Q: The target is the addiction module toxin RelE from unclassified Candidatus Aminicenantes, possibly just one domain of it: MAYSLIWNEGVLKDLKSLDHKTARSLVDSVKSRLAGDPLGLGKPLKGIFKGLYRYRHGDYRVIFALDRADKKVIILYIRHRSEAYRER

The starting binder is a nanobody, numbered sequentially rather than by an antibody scheme: EVKLVESGGGLVQPGGSLRLSCAASGSDISDYFMGWYRQTPGKQRDLVADILVTGLTFYGDSVKGRFTISRDNTKNTVYLQMNSLKPEDTAVYYCYGREAGSPDYWGQGTQVTVSS

Co-folded model of the target and the binder:
């Protein structure tokens, strides 16, 4: 059973900064795959980001929150893998 | 399954404007990736404009600032407003639609000719 997607306003700005092919492919993957299995495809984050999850798509990480009660996936950030390693 | 039919093409002078329409039937396109590509003989199709399921729009470099893609879900239709047309915009314009994870749907194309 697929979760509904909420695209937070900040992530829309992240998407706009990507080239068209990358942005399209990432949105396609989130909607067609992640929304259907967020617990299986998401990896929990640790530290100061505890409570959030990441979903890998190519060189990018999609950071999301999960509302299991209302079956919502809240897409918060898109980060390049090099940026993700810098966040401590 | 969706069927896409383009209209609004024609002959126009440089500097002029045209509005292309892509009427969809068979499925509601409100949750589709929709867009426009164009092609000239002997060349590959080039991106003109794409509107993602998020509502974000992307444009080919040569049309930025001159073309605007929009959608009207009440009419199940996507538009391409083309302003400040140039001879190099001459091409067959194809409407495109896709649900996430599904195959592409294409219209049959509409000719736009920009010439004095």
């Amino acid at each position: 059973m697929a979760y509904s997607l909420i695209w937070n306003e900040g992530v829309l700005k992240d998407l706009k900064s990507l080239d068209h092919k990358t942005a399209r492919s990432l949105v396609d993957s989130v909607k067609s795959r992640l929304a259907g299995d967020p617990l299986g495809l998401g990896k929990p984050l640790k530290g100061i980001f505890k409570g959030l999850y990441r979903y890998r798509h190519g060189d990018y990480r999609v950071i999301f929150a999960l509302d299991r009660a209302d079956k919502k996936v809240i897409i918060l950030y898109i980060r390049h893998r090099s940026e993700a390693y810098r966040e401590r | 399954e969706v069927k896409l039919v383009e209209s609004g093409g024609g002959l126009v002078q440089p500097g002029g404007s045209l509005r292309l329409s892509c009427a969809a039937s068979g499925s509601d396109i409100s949750d589709y990736f929709m867009g426009w590509y164009r092609q000239t003989p002997g060349k590959q199709r080039d991106l003109v404009a794409d509107i993602l399921v998020t509502g974000l729009t992307f444009y080919g470099d040569s049309v930025k600032g001159r073309f605007t893609i929009s959608r009207d879900n009440t009419k199940n239709t996507v538009y391409l407003q083309m302003n400040s047309l140039k001879p190099e915009d001459t091409a067959v314009y194809y409407c495109y639609g896709r649900e996430a994870g599904s195959p592409d749907y294409w219209g049959q194309g509409t000719q736009v000719t920009v010439s004095s």

How does it sit?

A: All structures and outcomes here come from computation, not from experiment. The nanobody lies along a mostly helical face of the target. Its CDR2 reaches a hydrophobic patch formed by target Trp7, Leu12, Leu15, Ala23 and Val27, while CDR1 and CDR3 meet the charged target residues Arg24, Asp28 and Lys31.

Q: The first trial is Asp50Tyr, in CDR2. Binder Asp50 touches and hydrogen-bonds to target His20 and forms a salt bridge with target Arg24. Does the mutant bind more or less avidly?

A: Less avidly, the prediction says, and the starting design stays. The mutant has no reliable placement on the target. Tyrosine probably suffers from putting a bulky, neutral ring where a small acid balances the arginine.

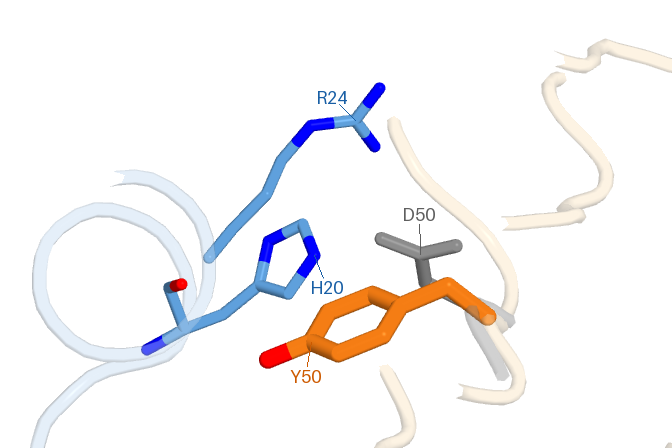
Asp50Tyr is overlaid on the starting pose near target His20 and Arg24, with the old side chain gray, the new one orange and target residues blue. Here and below, any dashes link polar atoms that lie close in one sampled model; a bond that most other predictions lack is treated as absent in the text.

Q: In CDR3, binder Arg98 forms a salt bridge with target Asp28 and lies near target Arg24. Can Arg98Gln be regarded as beneficial?

A: Yes, it is predicted to be highly beneficial, and it becomes the current lead. Gln98 gives up the salt bridge and hydrogen-bonds to Arg24. Relieving the repulsion between two arginines seems to be worth more than the lost ion pair.

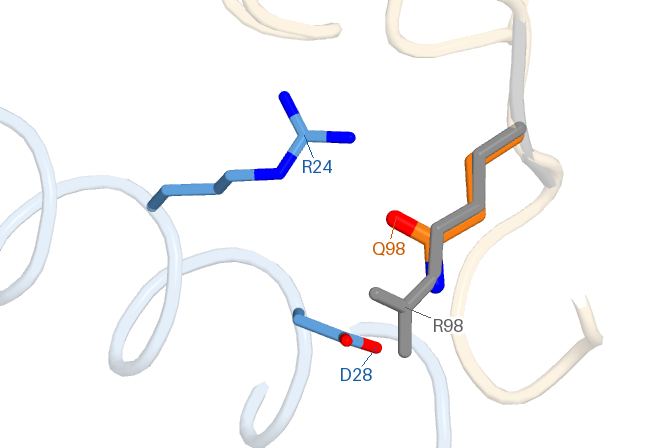
Arg98Gln is shown with target Arg24 and Asp28.

Q: Binder Leu52, in CDR2, rests against target Ala23 and Arg24. Up, down or flat: how does Leu52Val affect binding?

A: Sharply down in the prediction, with no dependable docking arrangement. Valine is shorter and may fail to reach the helix.

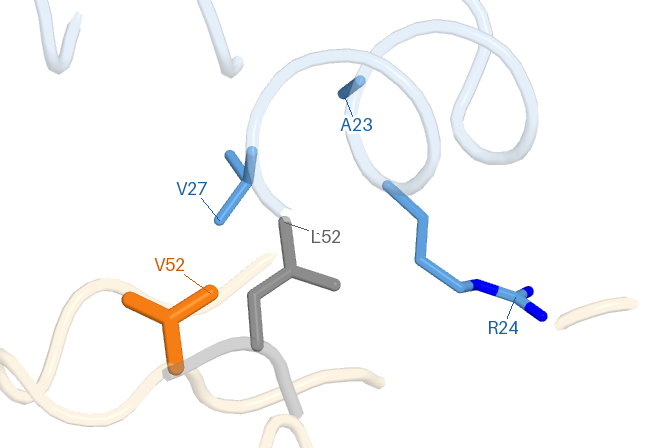
Leu52Val is shown with target Ala23, Arg24 and Val27.

Q: Leu52Ile replaces the same leucine beside target Ala23 and Arg24. Gain, loss or wash?

A: A large predicted loss, and again the placement is uncertain. Isoleucine matches leucine in size but, like valine, branches next to the backbone, so shape probably matters as well as greasiness.

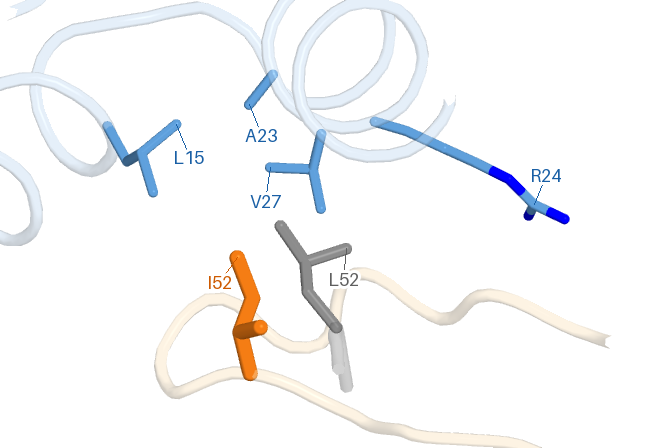
Leu52Ile is shown with target Leu15, Ala23, Arg24 and Val27.

Q: Binder Phe33, in CDR1, lies across target Arg24, Val27 and Asp28. With Phe33Ile, would the complex be more or less stable?

A: Much less stable, as modelled, with no trustworthy pose. A flat ring can cover valine and the carbon stems of charged side chains together, which isoleucine may be unable to do.

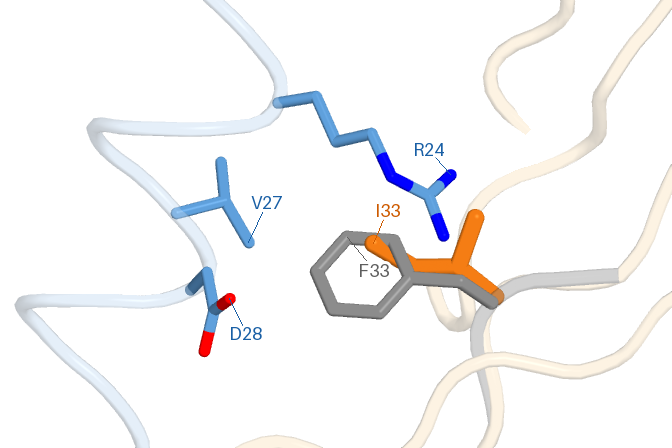
Phe33Ile is overlaid on the earlier pose near target Arg24, Val27 and Asp28.

Q: After Phe33Ala, which trims that ring over target Arg24, Val27 and Asp28 to a methyl group, is binding more or less avid?

A: Far less avid, by prediction, and no clear binding mode emerges. Alanine presumably leaves a gap at the center of the interface.

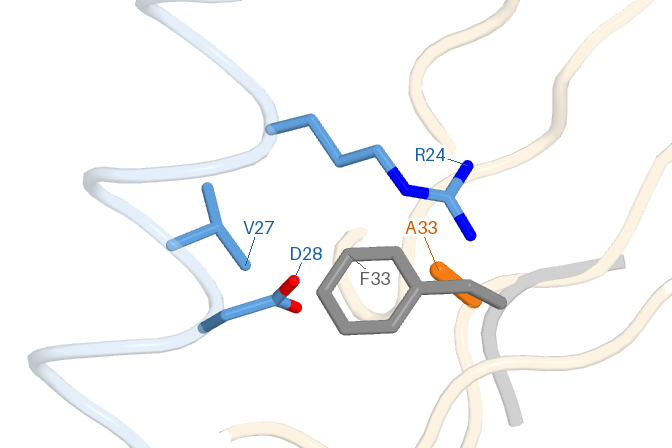
Phe33Ala is shown with target Arg24, Val27 and Asp28.

Q: Is Phe33Leu, facing the same three target residues, beneficial?

A: No, it is predicted to be very detrimental, and its position on the target is unresolved. All three smaller, nonaromatic replacements fare badly, suggesting that the site needs the ring's breadth or flatness.

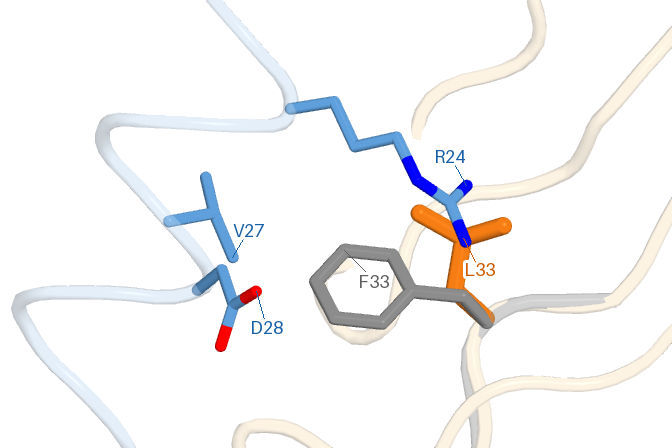
Phe33Leu is overlaid on the earlier pose near target Arg24, Val27 and Asp28.

Q: Binder Val53, in CDR2, leans on target Lys31. Does Val53Asn send binding up, down or leave it flat?

A: Steeply down, as computed, without a credible docked structure. A polar amide may be a poor match for lysine's carbon chain and the hydrophobic surface nearby.

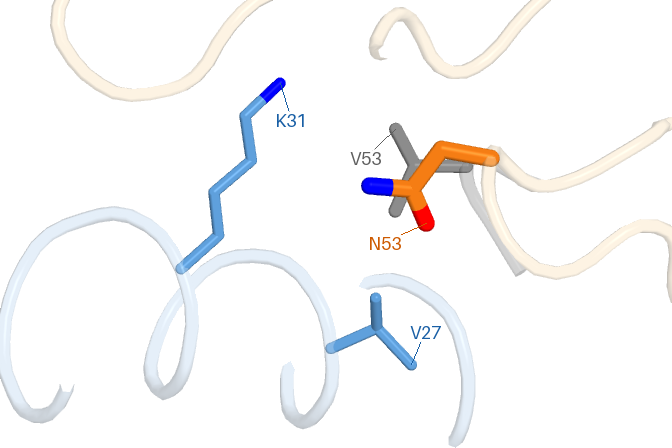
Val53Asn is shown with target Val27 and Lys31.

Q: Binder Gly101, in CDR3, hydrogen-bonds through its backbone to target Asp28. Quick check on Gly101Asn: gain, loss or wash?

A: A heavy predicted loss, and the complex cannot be modelled with confidence. An added side chain may crowd the helix or disturb the loop shape that presents this bond.

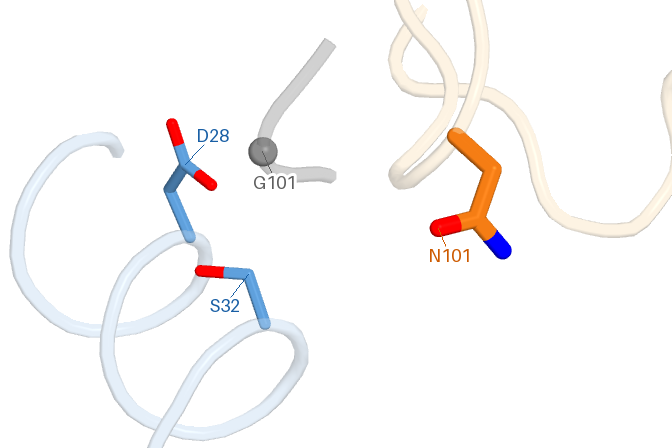
Gly101Asn is overlaid on the earlier pose near target Asp28 and Ser32.

Q: Binder Leu56, in CDR2, nestles against target Leu12 and Leu15. Would Leu56Tyr make the complex more or less stable?

A: Much less stable in the prediction, with no well-defined placement. Tyrosine may be too long and rigid to fit against these leucines. The current lead still carries only Arg98Gln.

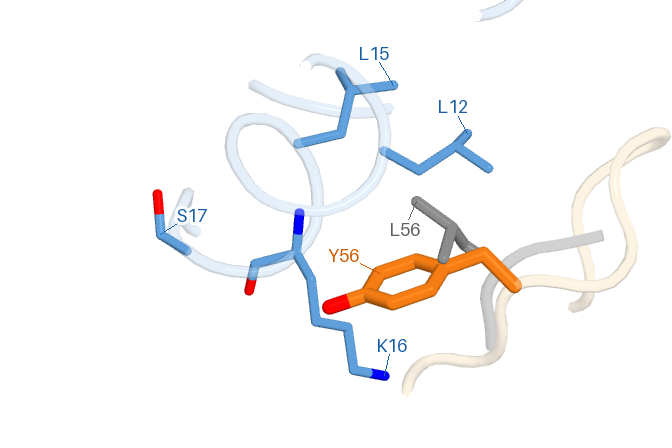
Leu56Tyr is overlaid on the earlier pose near target Leu12, Leu15, Lys16 and Ser17.

Q: Binder Thr54, in CDR2, contacts target Trp7, Leu12 and Val27. After Thr54Pro, is binding more or less avid?

A: More avid, the prediction indicates, so it joins Arg98Gln in the current lead. Pro54 itself only grazes Leu12, but its neighbors adjust. Binder Val53 trades target Lys31 for Trp7, binder Leu56 adds target Lys16, and binder Asp31 swaps its salt bridge with target Lys31 for a backbone hydrogen bond. Proline may help by holding the loop in a favorable shape.

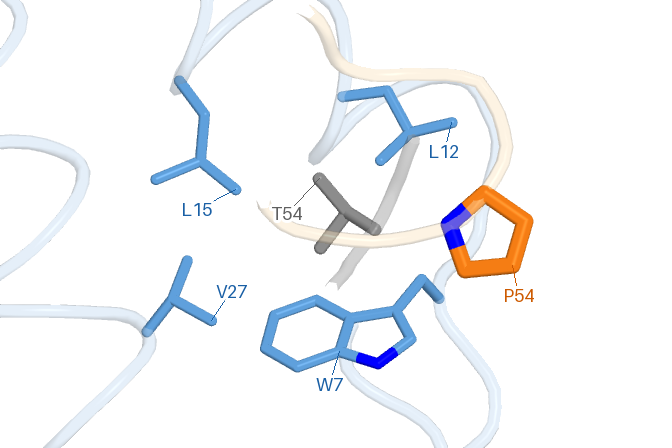
Thr54Pro is shown with target Trp7, Leu12, Leu15 and Val27.

Q: Binder Phe58, in CDR2, sits against target His20 and Ala23. Can Phe58Tyr be considered beneficial?

A: No, it is predicted to be detrimental. Tyr58 keeps His20 but loses Ala23, although binder Val53 picks up target Val27. The added hydroxyl finds no hydrogen-bond partner on the target and may displace the ring.

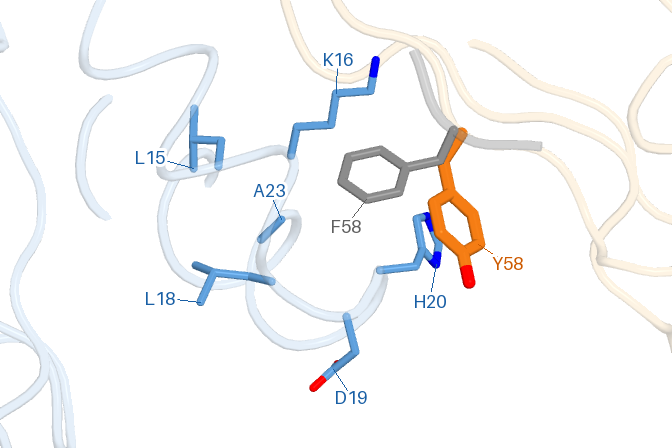
Phe58Tyr is shown with nearby target residues including Leu15, Asp19, His20 and Ala23.

Q: Binder Tyr96, in CDR3, lies against target Arg24 and hydrogen-bonds to it. Up, down or flat for Tyr96Glu?

A: Up, according to the prediction, and it is added to the current lead. Glu96 forms a salt bridge with Arg24. Binder Asp31 also regains its salt bridge with target Lys31, while binder Ala100 loses touch with target Ser32. A second acid alongside binder Asp50 probably complements the arginine better than a neutral ring does.

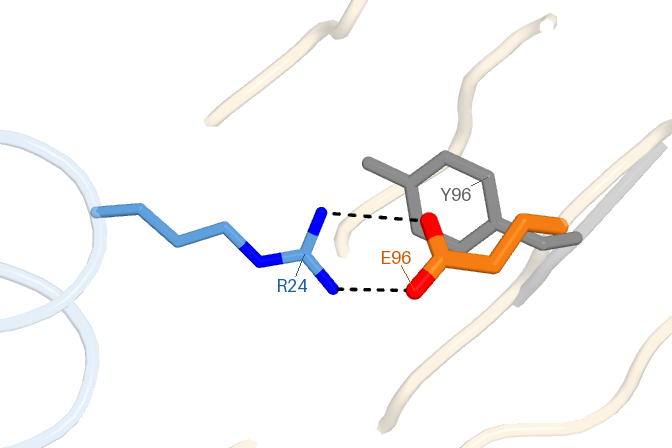
Tyr96Glu is shown with target Arg24.

Q: Binder Ala100, in CDR3, now touches target Asp28 and Lys31. Is Ala100Trp a gain, a loss or a wash?

A: A predicted loss. Trp100 keeps both contacts, reaches target Ser32 and hydrogen-bonds to the backbone of target Lys31, but binder Asp31 loses its backbone bond to that lysine. The bulk may disturb the surrounding fit despite the added contacts.

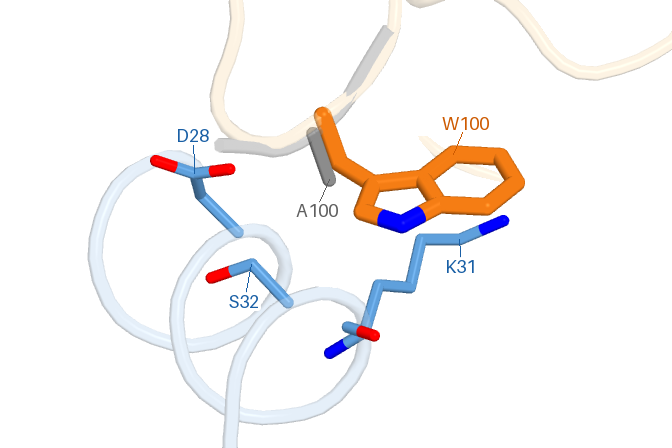
Ala100Trp is shown with target Asp28, Lys31 and Ser32.

Q: Binder Thr57, in CDR2, makes a backbone hydrogen bond to target Lys16. With Thr57Ile, would the complex be more or less stable?

A: About equally stable, as computed, so threonine stays. Ile57 makes no consistent contact with the target, which suggests that this bond contributes little.

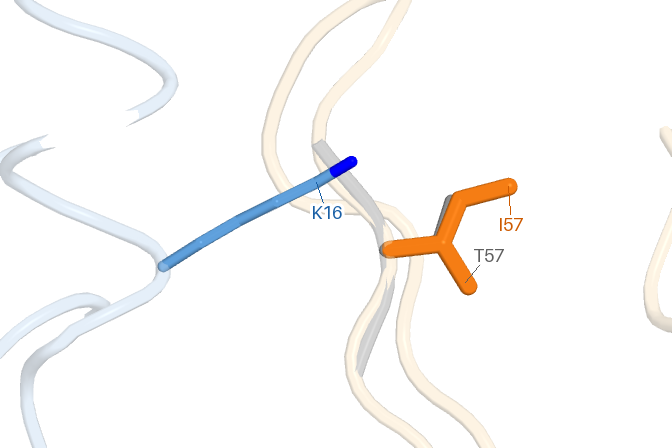
Thr57Ile is shown with target Lys16.

Q: After Ala100Lys, replacing the alanine beside target Asp28 and Lys31, is binding more or less avid?

A: Less avid, by prediction. Lys100 touches target Lys31 and Ser32 but leaves Asp28 without forming a salt bridge, and binder Phe33 gains contact with target Lys31. Like charges may contribute, but since tryptophan also loses, size is the simpler explanation.

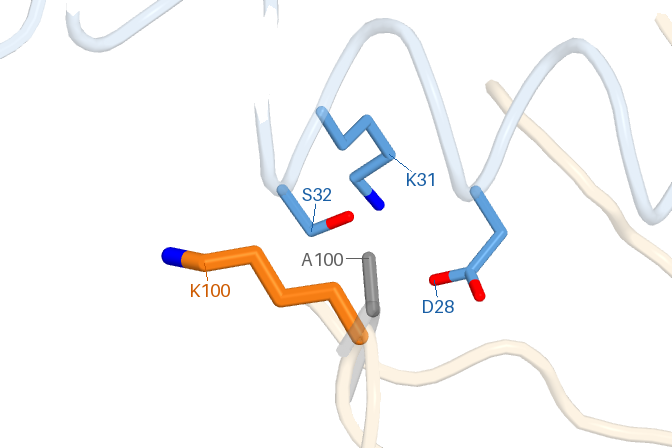
Ala100Lys is shown with target Asp28, Lys31 and Ser32.

Q: Binder Asp50 still hydrogen-bonds to target His20 and pairs with target Arg24. Is Asp50His beneficial?

A: No, the prediction marks it as detrimental. His50 still touches His20 but no longer hydrogen-bonds to it, and the salt bridge with Arg24 becomes a hydrogen bond. Binder Phe33 gains target Lys31 and binder Gln98 bonds to target Asp28, while binder Asp31 loses its salt bridge and binder Leu56 loses target Leu12. Taken with tyrosine, this points to a preference for a small acid.

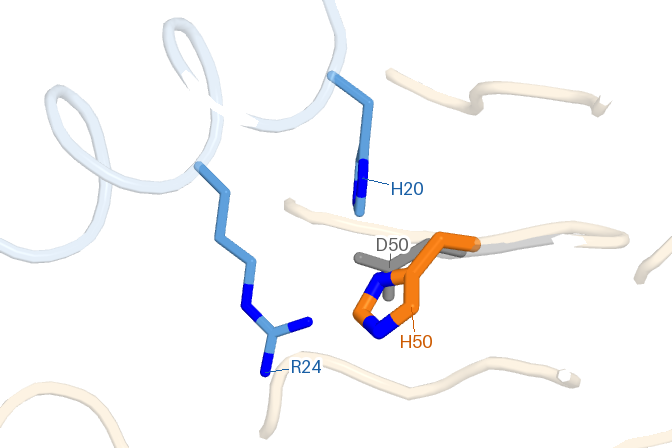
Asp50His is shown with target His20 and Arg24.

Q: Binder Asp31, in CDR1, holds target Lys31 by a salt bridge and a backbone hydrogen bond. Up, down or flat for Asp31Asn?

A: Flat in the prediction, so aspartate stays. Asn31 keeps only the backbone bond. The salt bridge seems dispensable, perhaps because water competes for charges at the interface's edge.

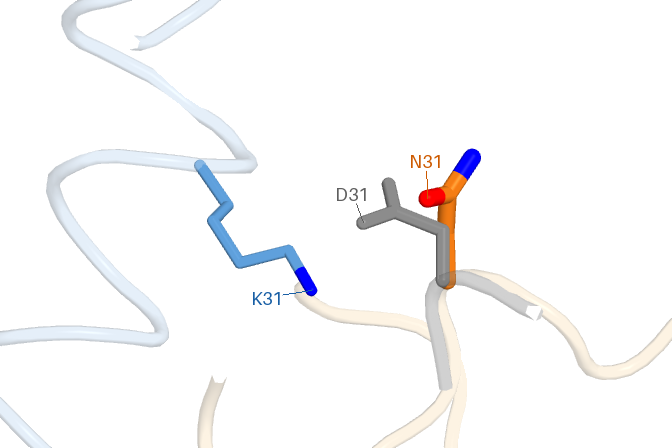
Asp31Asn is shown with target Lys31.

Q: Leu52His replaces the binder leucine resting on target Ala23 and Arg24. Gain, loss or wash?

A: A predicted loss. His52 keeps both contacts and adds a backbone hydrogen bond to target Lys31. Binder Gln98 bonds to target Asp28 and binder Ala100 regains target Ser32, but binder Asp31 loses its salt bridge and binder Leu56 loses target Leu12. The contacts don't clearly explain the result, though all three replacements suggest that leucine's shape fits best.

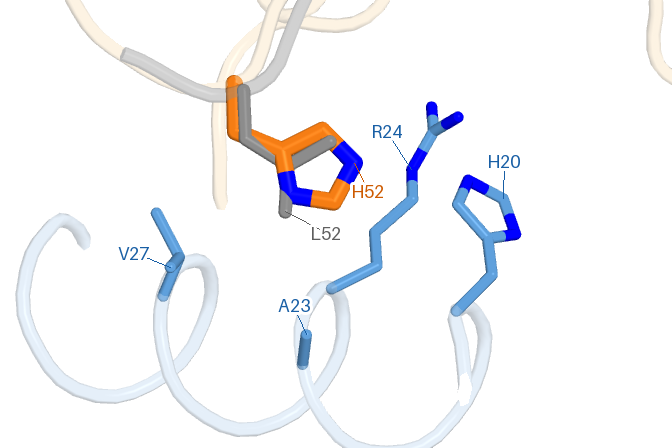
Leu52His is shown with target His20, Ala23, Arg24 and Val27.

Q: Which design comes out best overall?

A: The one carrying Thr54Pro + Tyr96Glu + Arg98Gln. It is predicted to bind far better than the starting nanobody, with a confidently modelled interface.

Its sequence is: EVKLVESGGGLVQPGGSLRLSCAASGSDISDYFMGWYRQTPGKQRDLVADILVPGLTFYGDSVKGRFTISRDNTKNTVYLQMNSLKPEDTAVYYCEGQEAGSPDYWGQGTQVTVSS

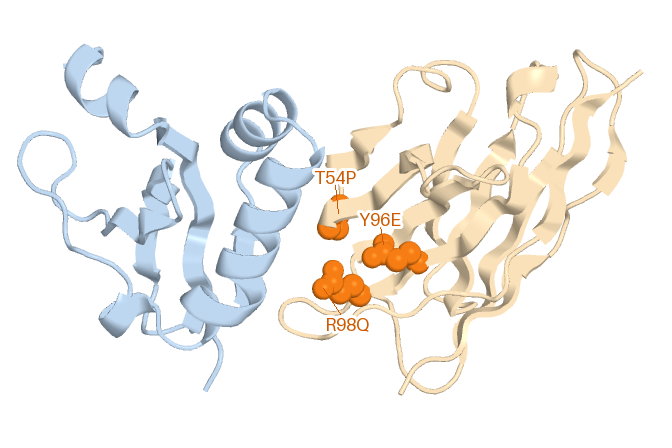
The final complex is shown with the target pale blue, the binder pale orange and the mutated side chains as orange spheres.

Q: What does this target want from a binder?

A: The predictions favor surrounding target Arg24 with acidic or neutral polar partners: Asp50, Glu96 and Gln98 on the binder. A positive charge beside that arginine is best avoided, even one that pairs with target Asp28.

They also favor closely fitted nonpolar side chains on the binder: an aromatic Phe33 across the helix, Leu52 on target Ala23 and Arg24, Val53 by target Trp7, Leu56 on target Leu12 and Leu15, and Phe58 against target His20 and Ala23. Proline suits binder position 54, probably through loop shape, and Ala100 and Gly101 do best left small. Binder positions 31 and 57 each tolerate the one mutation tried. Elsewhere, the predictions discourage added bulk, polar groups in the hydrophobic patch and even conservative swaps at binder positions 33, 52 and 58.